The target is a methyltransferase type 11 domain-containing protein.

Target sequence: MSASAPRERFSDRVADYVRYRPSYPPALLDWVHGELGVAREAQVADIGAGTGISSRMFLQAGHPVLAVEPNAAMRAAAESWLRDVPGFAAVDGSAEATTLPAASVDLISAAQAFHWFDLDAVRREWARVLRPGGLALVYWNSRLLDGTPFLQDYEQLLHDYGTDYSAVAERYHDDATMQRWFGAGLRGTAQFPNVQQLDYDGLRGRLLSSSYAPLAGHPRHEAMLVALRALFDRHQVDGLIDVHYRTRAFAGTLN

Starting minibinder sequence: MTREEFERIMKLLKEEYEKLKEEYLEAKAAGDPKKPPRVLYEIQQIQELIEFFKDLAKKGDFD

In silico complex, binder last:
């Protein structure tokens, strides 16, 4: 018997949301717990937690999580679906000024938002917050741009129709930058394949939610959607396309 | 989630969306090289949440 229809259906809807957005592969947490030796009950601070998707990953693995996010609307959204999960707490703080006590967490986790942080400021703040022996983990999904015919066509569509796409396309730090940021404290790096399956509605929603997609009313908007449908129809198998990512992860000490 | 909580969250998200659009336009006009891409990332996250909660509302599934 279903426990409660409204809460169960909202939880099911959240799972659908995660399914249409890139999640992180289970191998990432296997690596964190195994090779890096992070205890299953380790206190996590999830920095730039945003919507709470990465926080939920750690919560489901059994970690208590402090989700640090300065944006009040995003904190409210994360609280709306995570507040009843044991171990979750939202924190009004930034990556550069977390408001967390010194030596209060075992693992700092930062995902896609890391690339927008002030690297010198966060290194100082996170070193303060980590307990002795604690680790910083930085990871992200990088969409492959040319690994399949679909990805090549999709990248071309973004260049053809995207507003300022070339100017804002690359926002991920390279490996050398991450190695210099961790310095002698770097303990490990990892990469994992990651694949997301989308139907047309998922692909369309993903495109239209991007900041460089021309909005309704823009001269290129309708032409972009026609091109997107044609692109989907060329590449779909049984109504689905595969979007390939590489999950890249870096972990180490900061003090 | 209650209907009252849903309406509160949607109001906050829509207000934040409009605020971030204004911040983006101001930073772009000022020629700031770092702020516009960061604000665009935040706008994208807010848009995704708005669409998520809209879909939830179409299904009418509230406490």
């Amino acid at each position: 018997m279903s426990a409660s229809a409204p809460r169960e259906r909202f939880s099911d809807r959240v799972a659908d949301y995660v399914r249409y957005r890139p999640s992180y592969p289970p191998a990432l947490l296997d690596w964190v717990h195994g090779e890096l030796g992070v205890a299953r009950e380790a206190q996590v601070a999830d920095i730039g937690a945003g919507t709470g998707i990465s926080s939920r990953m750690f919560l489901q693995a059994g970690h208590p999580v402090l989700a640090v996010e300065p944006n009040a609307a995003m904190r409210a959204a994360a609280e709306s679906w995570l507040r009843d999960v044991p171990g979750f707490a939202a924190v009004d703080g930034s990556a550069e000024a977390t408001t967390l006590p010194a030596a209060s967490v075992d693992l700092i986790s930062a995902a896609q938002a890391f690339h927008w942080f002030d690297l010198d400021a966060v290194r100082r703040e996170w070193a303060r917050v980590l307990r002795p022996g604690g680790l910083a983990l930085v990871y992200w999904n990088s969409r492959l741009l040319d690994g399949t015919p679909f990805l090549q066509d999709y990248e071309q569509l973004l260049h053809d129709y995207g507003t300022d796409y070339s100017a804002v396309a690359e926002r991920y730090h390279d490996d050398a930058t991450m190695q210099r940021w961790f310095g002698a404290g770097l303990r490990g790096t990892a990469q994992f394949p990651n694949v997301q399956q989308l139907d047309y509605d998922g692909l369309r929603g993903r495109l239209l939610s991007s900041s460089y997609a021309p909005l309704a009313g823009h001269p290129r908007h309708e032409a972009m959607l026609v091109a997107l449908r044609a692109l989907f129809d060329r590449h779909q198998v049984d109504g689905l396309i595969d979007v390939h990512y590489r999950t890249r992860a870096f972990a180490g000490t900061l003090n | 989630m209650t209907r009252e909580e849903f309406e509160r969250i949607m109001k906050l998200l829509k207000e934040e969306y409009e605020k971030l659009k204004e911040e983006y336009l101001e930073a772009k006009a000022a020629g700031d090289p770092k702020k516009p891409p960061r604000v665009l990332y935040e706008i994208q996250q807010i848009q995704e949440l708005i669409e998520f909660f809209k879909d939830l509302a179409k299904k009418g599934d509230f406490d």

All structures and effects on binding described here are computational predictions, not measurements.

## Mutant 1: Ile46→Met

Once Ile46→Met is made, the binder is predicted to grip the target more loosely than the starting design, the first baseline. Either side chain packs from the second helix against target Met74, but binder Leu49 loses target Ala77, and binder Asp61 loses its salt bridge to target Arg9. The longer, more flexible methionine may seat the helix less well. Ile46 stays.

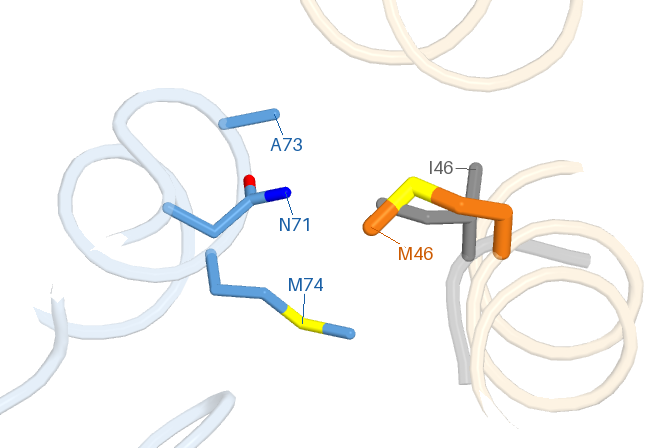
Ile46→Met beside target Asn71, Ala73 and Met74, with the old side chain gray, the new one orange and target residues blue. Each close-up shows one of several predicted models, with close polar atoms joined by dashes; some don't hold up in repeat predictions, and the text doesn't count them.

## Mutant 2: Arg38→Tyr + Gln47→Ser

According to the model, Arg38→Tyr + Gln47→Ser probably boosts affinity. Both sites lie in the second helix. Tyr38 gives up arginine's hydrogen bond to the backbone of target Trp116 but still packs on that residue, plausibly a good partner for an aromatic ring. Ser47 rests against target Ser209, which glutamine only grazed. Binder Lys59 also exchanges an unfavorable approach to target Arg13 for a salt bridge with target Asp16. Neither replacement can be credited alone, and both enter the baseline.

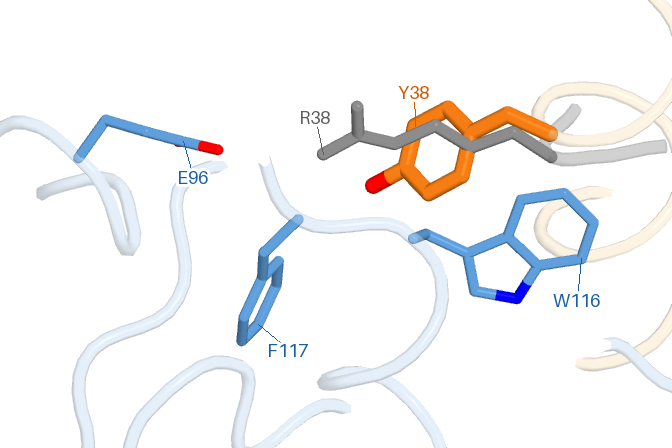
Arg38→Tyr with target Glu96, Trp116 and Phe117.

## Mutant 3: Pro37→Trp + Phe53→Val

The predicted binding of Pro37→Trp + Phe53→Val places it far below the baseline. Trp37, at the start of the second helix, reaches beyond target Trp116 to Val168 and Arg171. Farther along, Val53 loses phenylalanine's light contact with target Phe10, Ala77 and Ser80, while binder Ile9 parts from the latter two. Added bulk at one end, lost bulk at the other, or both may unseat the binder. The pair is dropped.

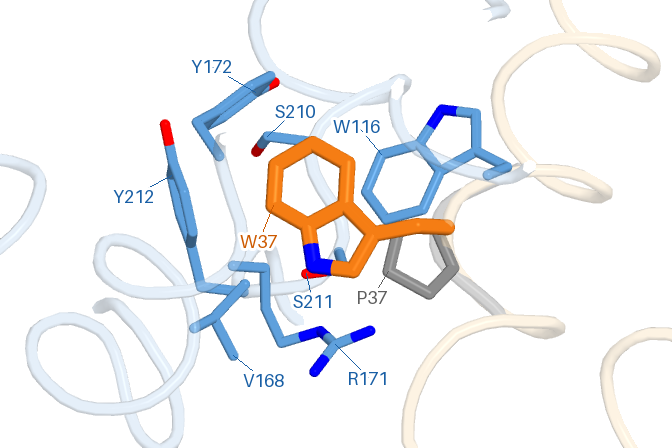
Pro37→Trp near target Trp116, Val168 and Arg171, with the old binder laid onto the new pose.

## Mutant 4: Glu5→Asn

With Glu5→Asn, the binder is expected to hold the target about as tightly as the baseline does. This first-helix position loses its salt bridge to target Arg83, and the neutral asparagine only brushes target Ser80. The ion pair appears dispensable, as solvent-exposed ones often are. The baseline keeps Glu5.

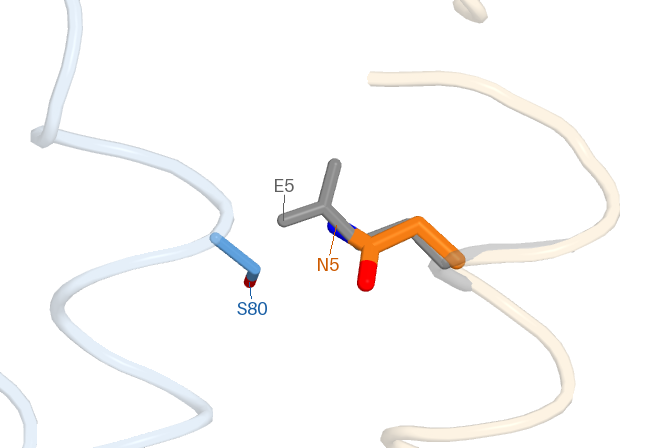
Glu5→Asn near target Ser80, with the old binder laid onto the new pose.

## Mutant 5: Phe53→Ile

Phe53→Ile probably lowers affinity in the model. The isoleucine packs against target Trp81, but the binder shifts, separating its Met1, Glu5 and Ile9 from target Phe10, Arg83 and Ala76, respectively. Although its direct contacts are light, the phenylalanine ring may help position the binder in a way that a smaller, branched side chain cannot. Phe53 is retained.

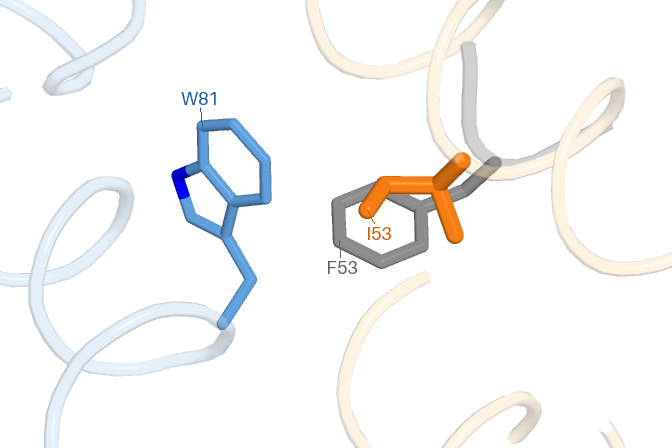
Binder Phe53→Ile beside target Trp81, with the old binder laid onto the new pose.

## Mutant 6: Leu40→Phe + Asp61→Glu

Computed binding puts Leu40→Phe + Asp61→Glu level with the baseline. In the second helix, Phe40 meets target Ser211 just as leucine does, so the ring finds no new partner. In the C-terminal tail, Glu61 lacks the baseline aspartate's salt bridges to target Arg7 and Arg13, which suggests that these contribute little. Neither replacement is kept.

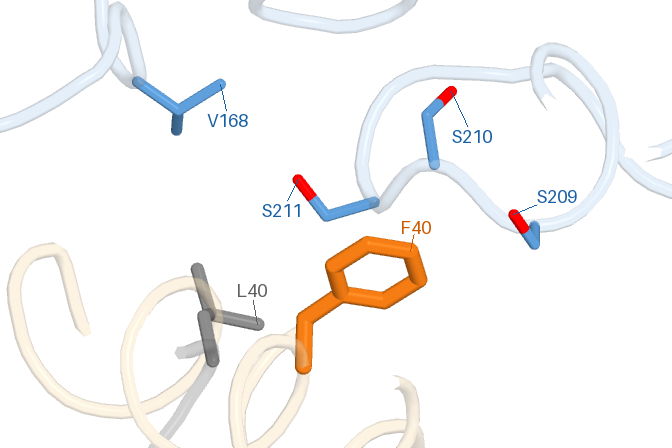
Leu40→Phe with target Val168, Ser209, Ser210 and Ser211.

## Mutant 7: Ile46→Met + Asp61→Trp

After Ile46→Met + Asp61→Trp, the predicted grip is looser than the baseline's. Met46 again lies against target Met74, while Trp61 trades the tail's salt bridges for packing on target Arg9, Phe10 and Arg13. Methionine was unfavorable alone in mutant 1 and is the likelier cause, though the tryptophan's effect is not isolated. The baseline stands.

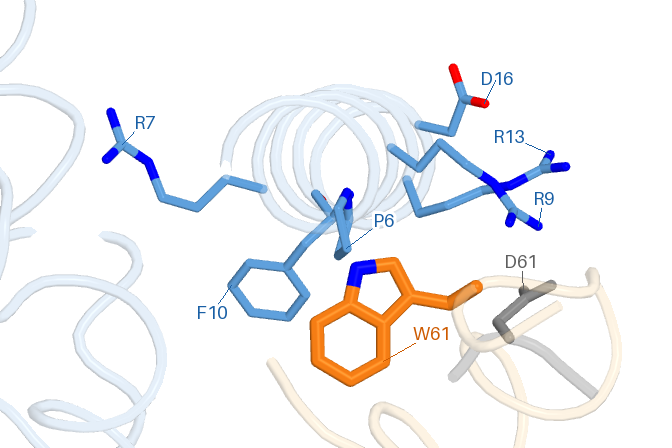
Asp61→Trp among target Arg7, Arg9, Phe10 and Arg13.

## Mutant 8: Tyr38→Phe

The model suggests that Tyr38→Phe leaves affinity essentially unaltered. Both rings pack on target Trp116, so the tyrosine hydroxyl seems unnecessary. Binder Asp55 loses its packing on target Tyr20 without evident cost. Tyr38 remains.

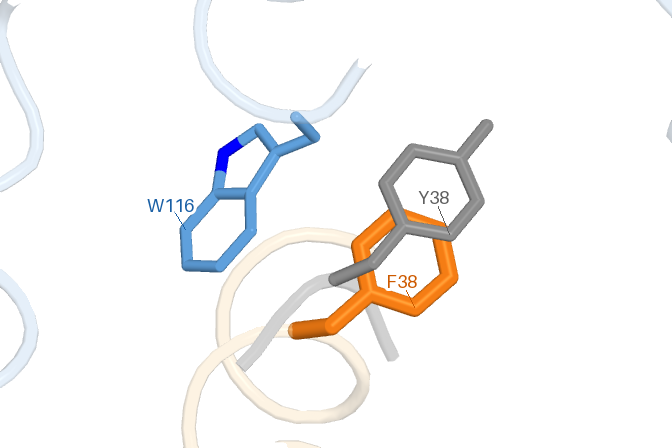
Tyr38→Phe against target Trp116.

## Mutant 9: Leu13→Arg + Leu56→Met

The prediction for Leu13→Arg + Leu56→Met falls far below the baseline, and the binder cannot be placed reliably. In the baseline, Leu13 of the first helix covers target Ala73 and Ala77, and Leu56 of the second lies on target Phe10 and Arg13. A long, charged side chain should suit the small nonpolar alanine patch poorly, but the new contacts are unknown and methionine may share the blame. Both leucines stay.

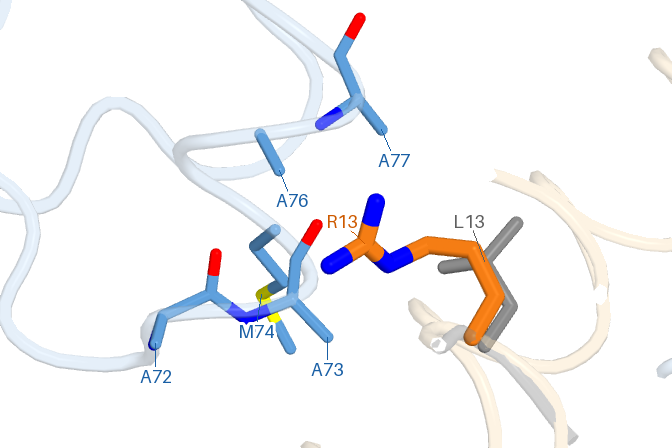
Leu13→Arg near target Ala73, Ala76 and Ala77, with the mutant laid onto the earlier design's pose.

## Mutant 10: Leu56→Ile + Asp61→Leu

Carrying Leu56→Ile + Asp61→Leu, the binder is modelled to attach about as firmly as the baseline. Neither new residue keeps a steady hold on the target, so the packing on target Phe10 and Arg13 and the tail's salt bridges disappear. The C-terminal end thus seems to matter little, which points more strongly to position 13 in mutant 9. The pair is not adopted.

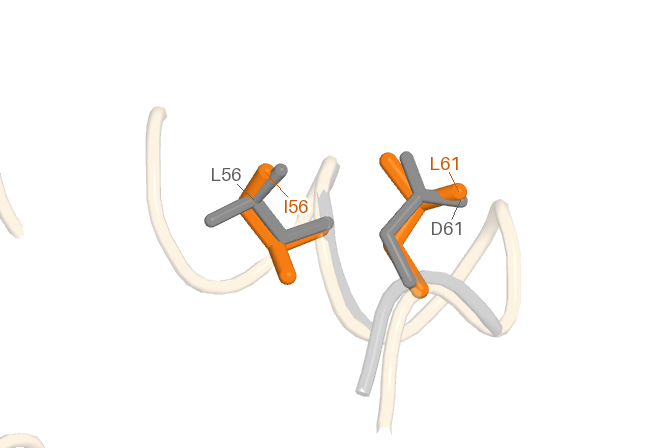
Leu56→Ile + Asp61→Leu, with the old binder laid onto the new pose and no target residue close enough to draw.

## Mutant 11: Tyr41→Val + Phe53→Gln

Tyr41→Val + Phe53→Gln probably lowers affinity sharply, according to the model. Tyr41, in the second helix, spans target Ala113 and Trp116, whereas valine reaches only Trp116. Gln53 forms a hydrogen bond with target Ser80, and the pose shifts. One polar bond apparently cannot make up for removing two aromatic rings, whose separate shares are unresolved. Both replacements are discarded.

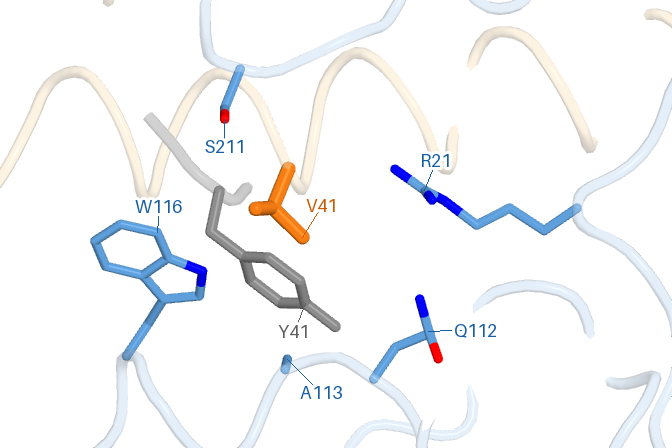
Tyr41→Val with target Gln112, Ala113 and Trp116.

## Mutant 12: Pro37→Glu + Tyr41→Ala

Predicted binding ranks Pro37→Glu + Tyr41→Ala far beneath the baseline. Both new residues touch target Trp116, but position 41 again loses target Ala113. The binder moves, breaking the salt bridge between its Glu48 and target Arg21. Two large setbacks now involve shortening Tyr41, suggesting that it is an anchor, although a charge beside the target's tryptophan may also hurt. The baseline is unchanged.

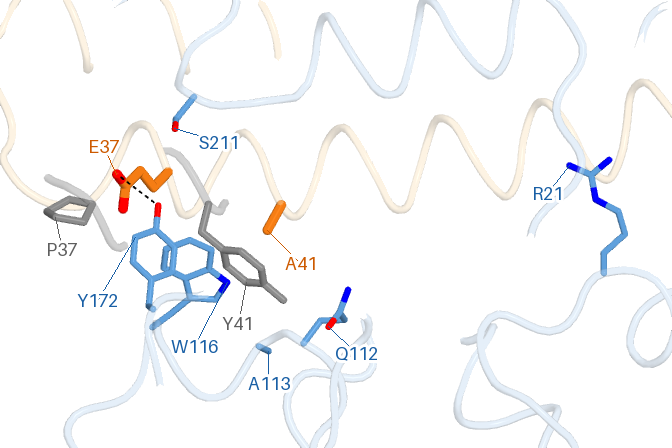
Pro37→Glu + Tyr41→Ala near target Arg21, Ala113 and Trp116.

## Mutant 13: Asp55→Glu + Asp61→Glu

Once Asp55→Glu + Asp61→Glu is introduced, the expected grip roughly matches the baseline's. Glu55, late in the second helix, loses aspartate's hydrogen bond to target Tyr20, and Glu61 pairs with target Arg9 instead of Arg7 and Arg13. The pose shifts too, so these peripheral polar contacts look interchangeable. Both aspartates are retained.

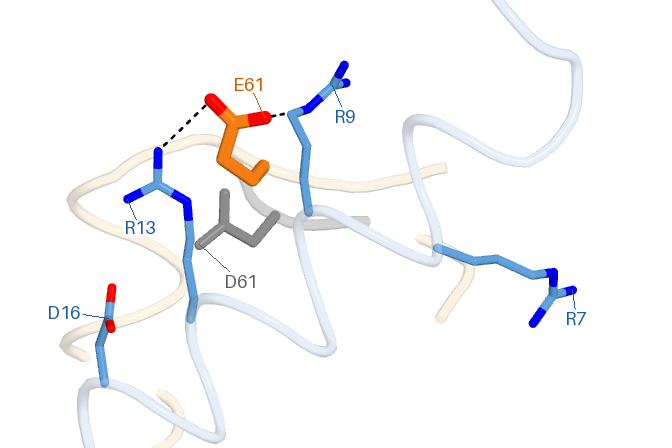
Asp61→Glu near target Arg7, Arg9, Arg13 and Asp16.

## Mutant 14: Lys21→Leu + Pro37→Ala

In the model, Lys21→Leu + Pro37→Ala probably raises affinity. Lys21, in the first helix, has no lasting target contact, whereas leucine packs against target Arg7 and Phe10. Ala37 preserves the contact with target Trp116. The binder settles into a new pose, in which its Tyr17 hydrogen-bonds to target Ser11, its Glu18 pairs with target Arg7 and its Tyr24 meets target Phe10, while Ser47 leaves target Ser209.

Exchanging a positive charge for a nonpolar group near an arginine and a phenylalanine is chemically reasonable, but removing proline may also let the second helix adjust. Both replacements join the baseline.

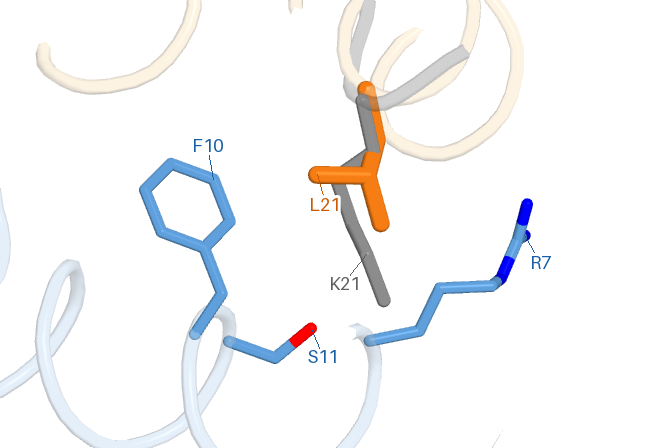
Lys21→Leu beside target Arg7, Phe10 and Ser11, with the old binder laid onto the new pose.

## Mutant 15: Phe52→Met

Computed binding places Phe52→Met above the baseline. In the new pose, this second-helix position faces target Trp81, and methionine keeps that contact while also reaching target Ile53. Binder Phe53 gains packing on target Ser80, although binder Tyr24 and Ile43 leave target Phe10. A flexible nonpolar chain probably fits this hydrophobic site better than a rigid ring. Met52 is carried forward.

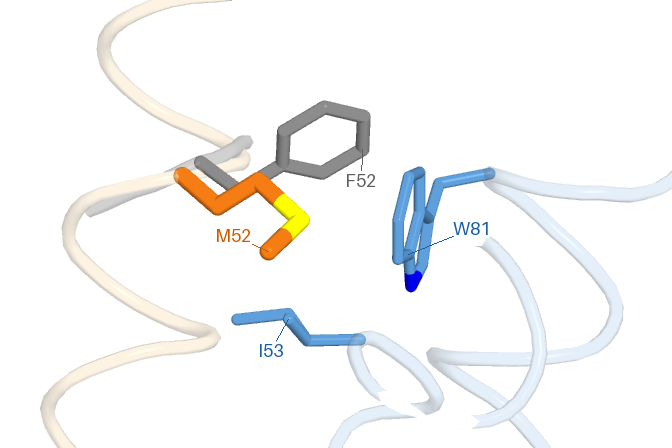
Phe52→Met against target Ile53 and Trp81.

## Mutant 16: Pro33→Lys + Ile46→Val

With Pro33→Lys + Ile46→Val, the binder is predicted to hold about as tightly as the baseline. Lys33, in the loop between the helices, only skims target Asp164, where proline has no stable contact. Val46 maintains the packing on target Met74, suggesting that a compact, branched residue suffices there. Neither replacement is taken up.

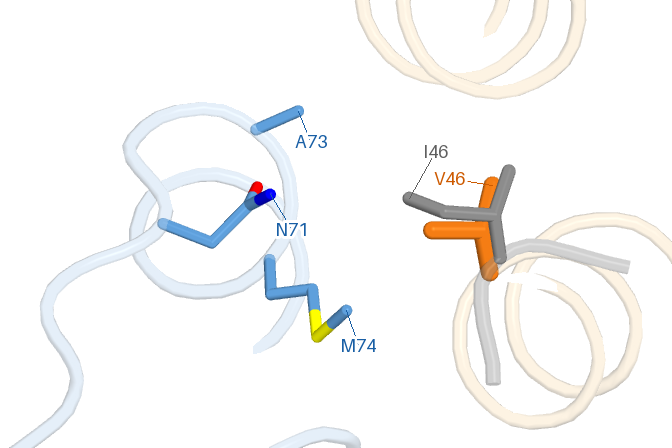
Ile46→Val beside target Asn71, Ala73 and Met74.

## Mutant 17: Ile9→Val + Gln45→Glu

By the model's estimate, Ile9→Val + Gln45→Glu probably reduces affinity greatly. In the first helix, Val9 retains target Ala77 but loses Ala76 and Ser80. In the second, Glu45 gains a salt bridge to target Arg21 and keeps Met74 but leaves Thr51. Binder Met52 and Phe53 also lose target Trp81 and Ser80, respectively. Looser packing, the cost of partly burying a charge, or both may outweigh the new ion pair. The mutant is set aside.

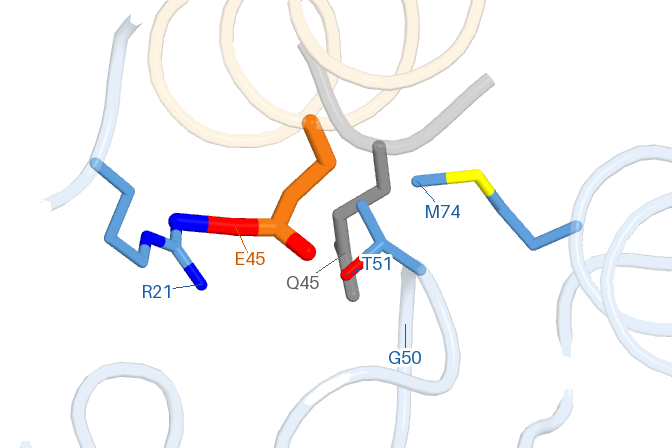
Gln45→Glu with target Arg21, Gly50, Thr51 and Met74.

## What the target favors

The best design is mutant 15, which carries Lys21→Leu + Pro37→Ala + Arg38→Tyr + Gln47→Ser + Phe52→Met. It has a confidently modelled interface and is predicted to bind far better than the starting design.

Final sequence: MTREEFERIMKLLKEEYEKLLEEYLEAKAAGDPKKPAYVLYEIQQISELIEMFKDLAKKGDFD

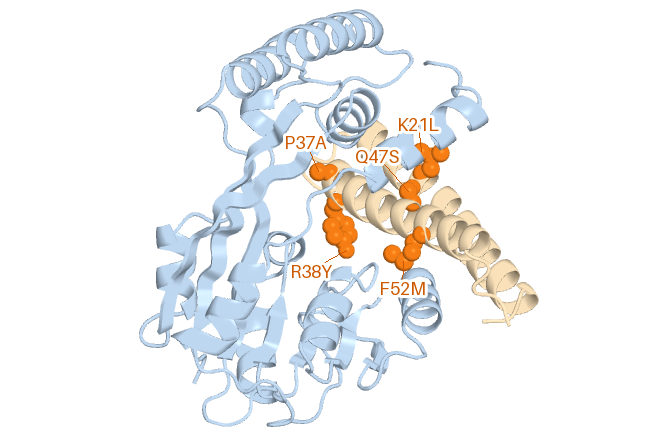
The final complex, with the target pale blue, the binder pale orange and side chains that differ from the start as orange spheres.

The predictions favor close, largely nonpolar packing in two regions. Around target Ala113 and Trp116, they favor a large aromatic residue at binder position 41, either tyrosine or phenylalanine at 38, and a small residue at 37. Along the target helix running from Ala73 to Trp81, and at neighboring Thr51 and Ile53, they favor binder Ile9, Leu13, a neutral Gln45, isoleucine or valine at 46, Met52 and Phe53, with Leu49 packing among them. The evidence at positions 9, 13, 37, 41 and 45 comes only from paired replacements. The same holds for Leu21 and Ser47, and Leu21 is not among the final model's steady contacts.

The changes to avoid, on these predictions, are methionine at 46, a smaller residue at 53, and probably shortening Ile9 or Tyr41, adding bulk at 37, or placing charge at 13, 37 or 45. Polar contacts at binder positions 5, 55 and 61 can be lost or rearranged with little predicted effect, and a new salt bridge or hydrogen bond does not appear to compensate for disturbed packing at the center of the interface.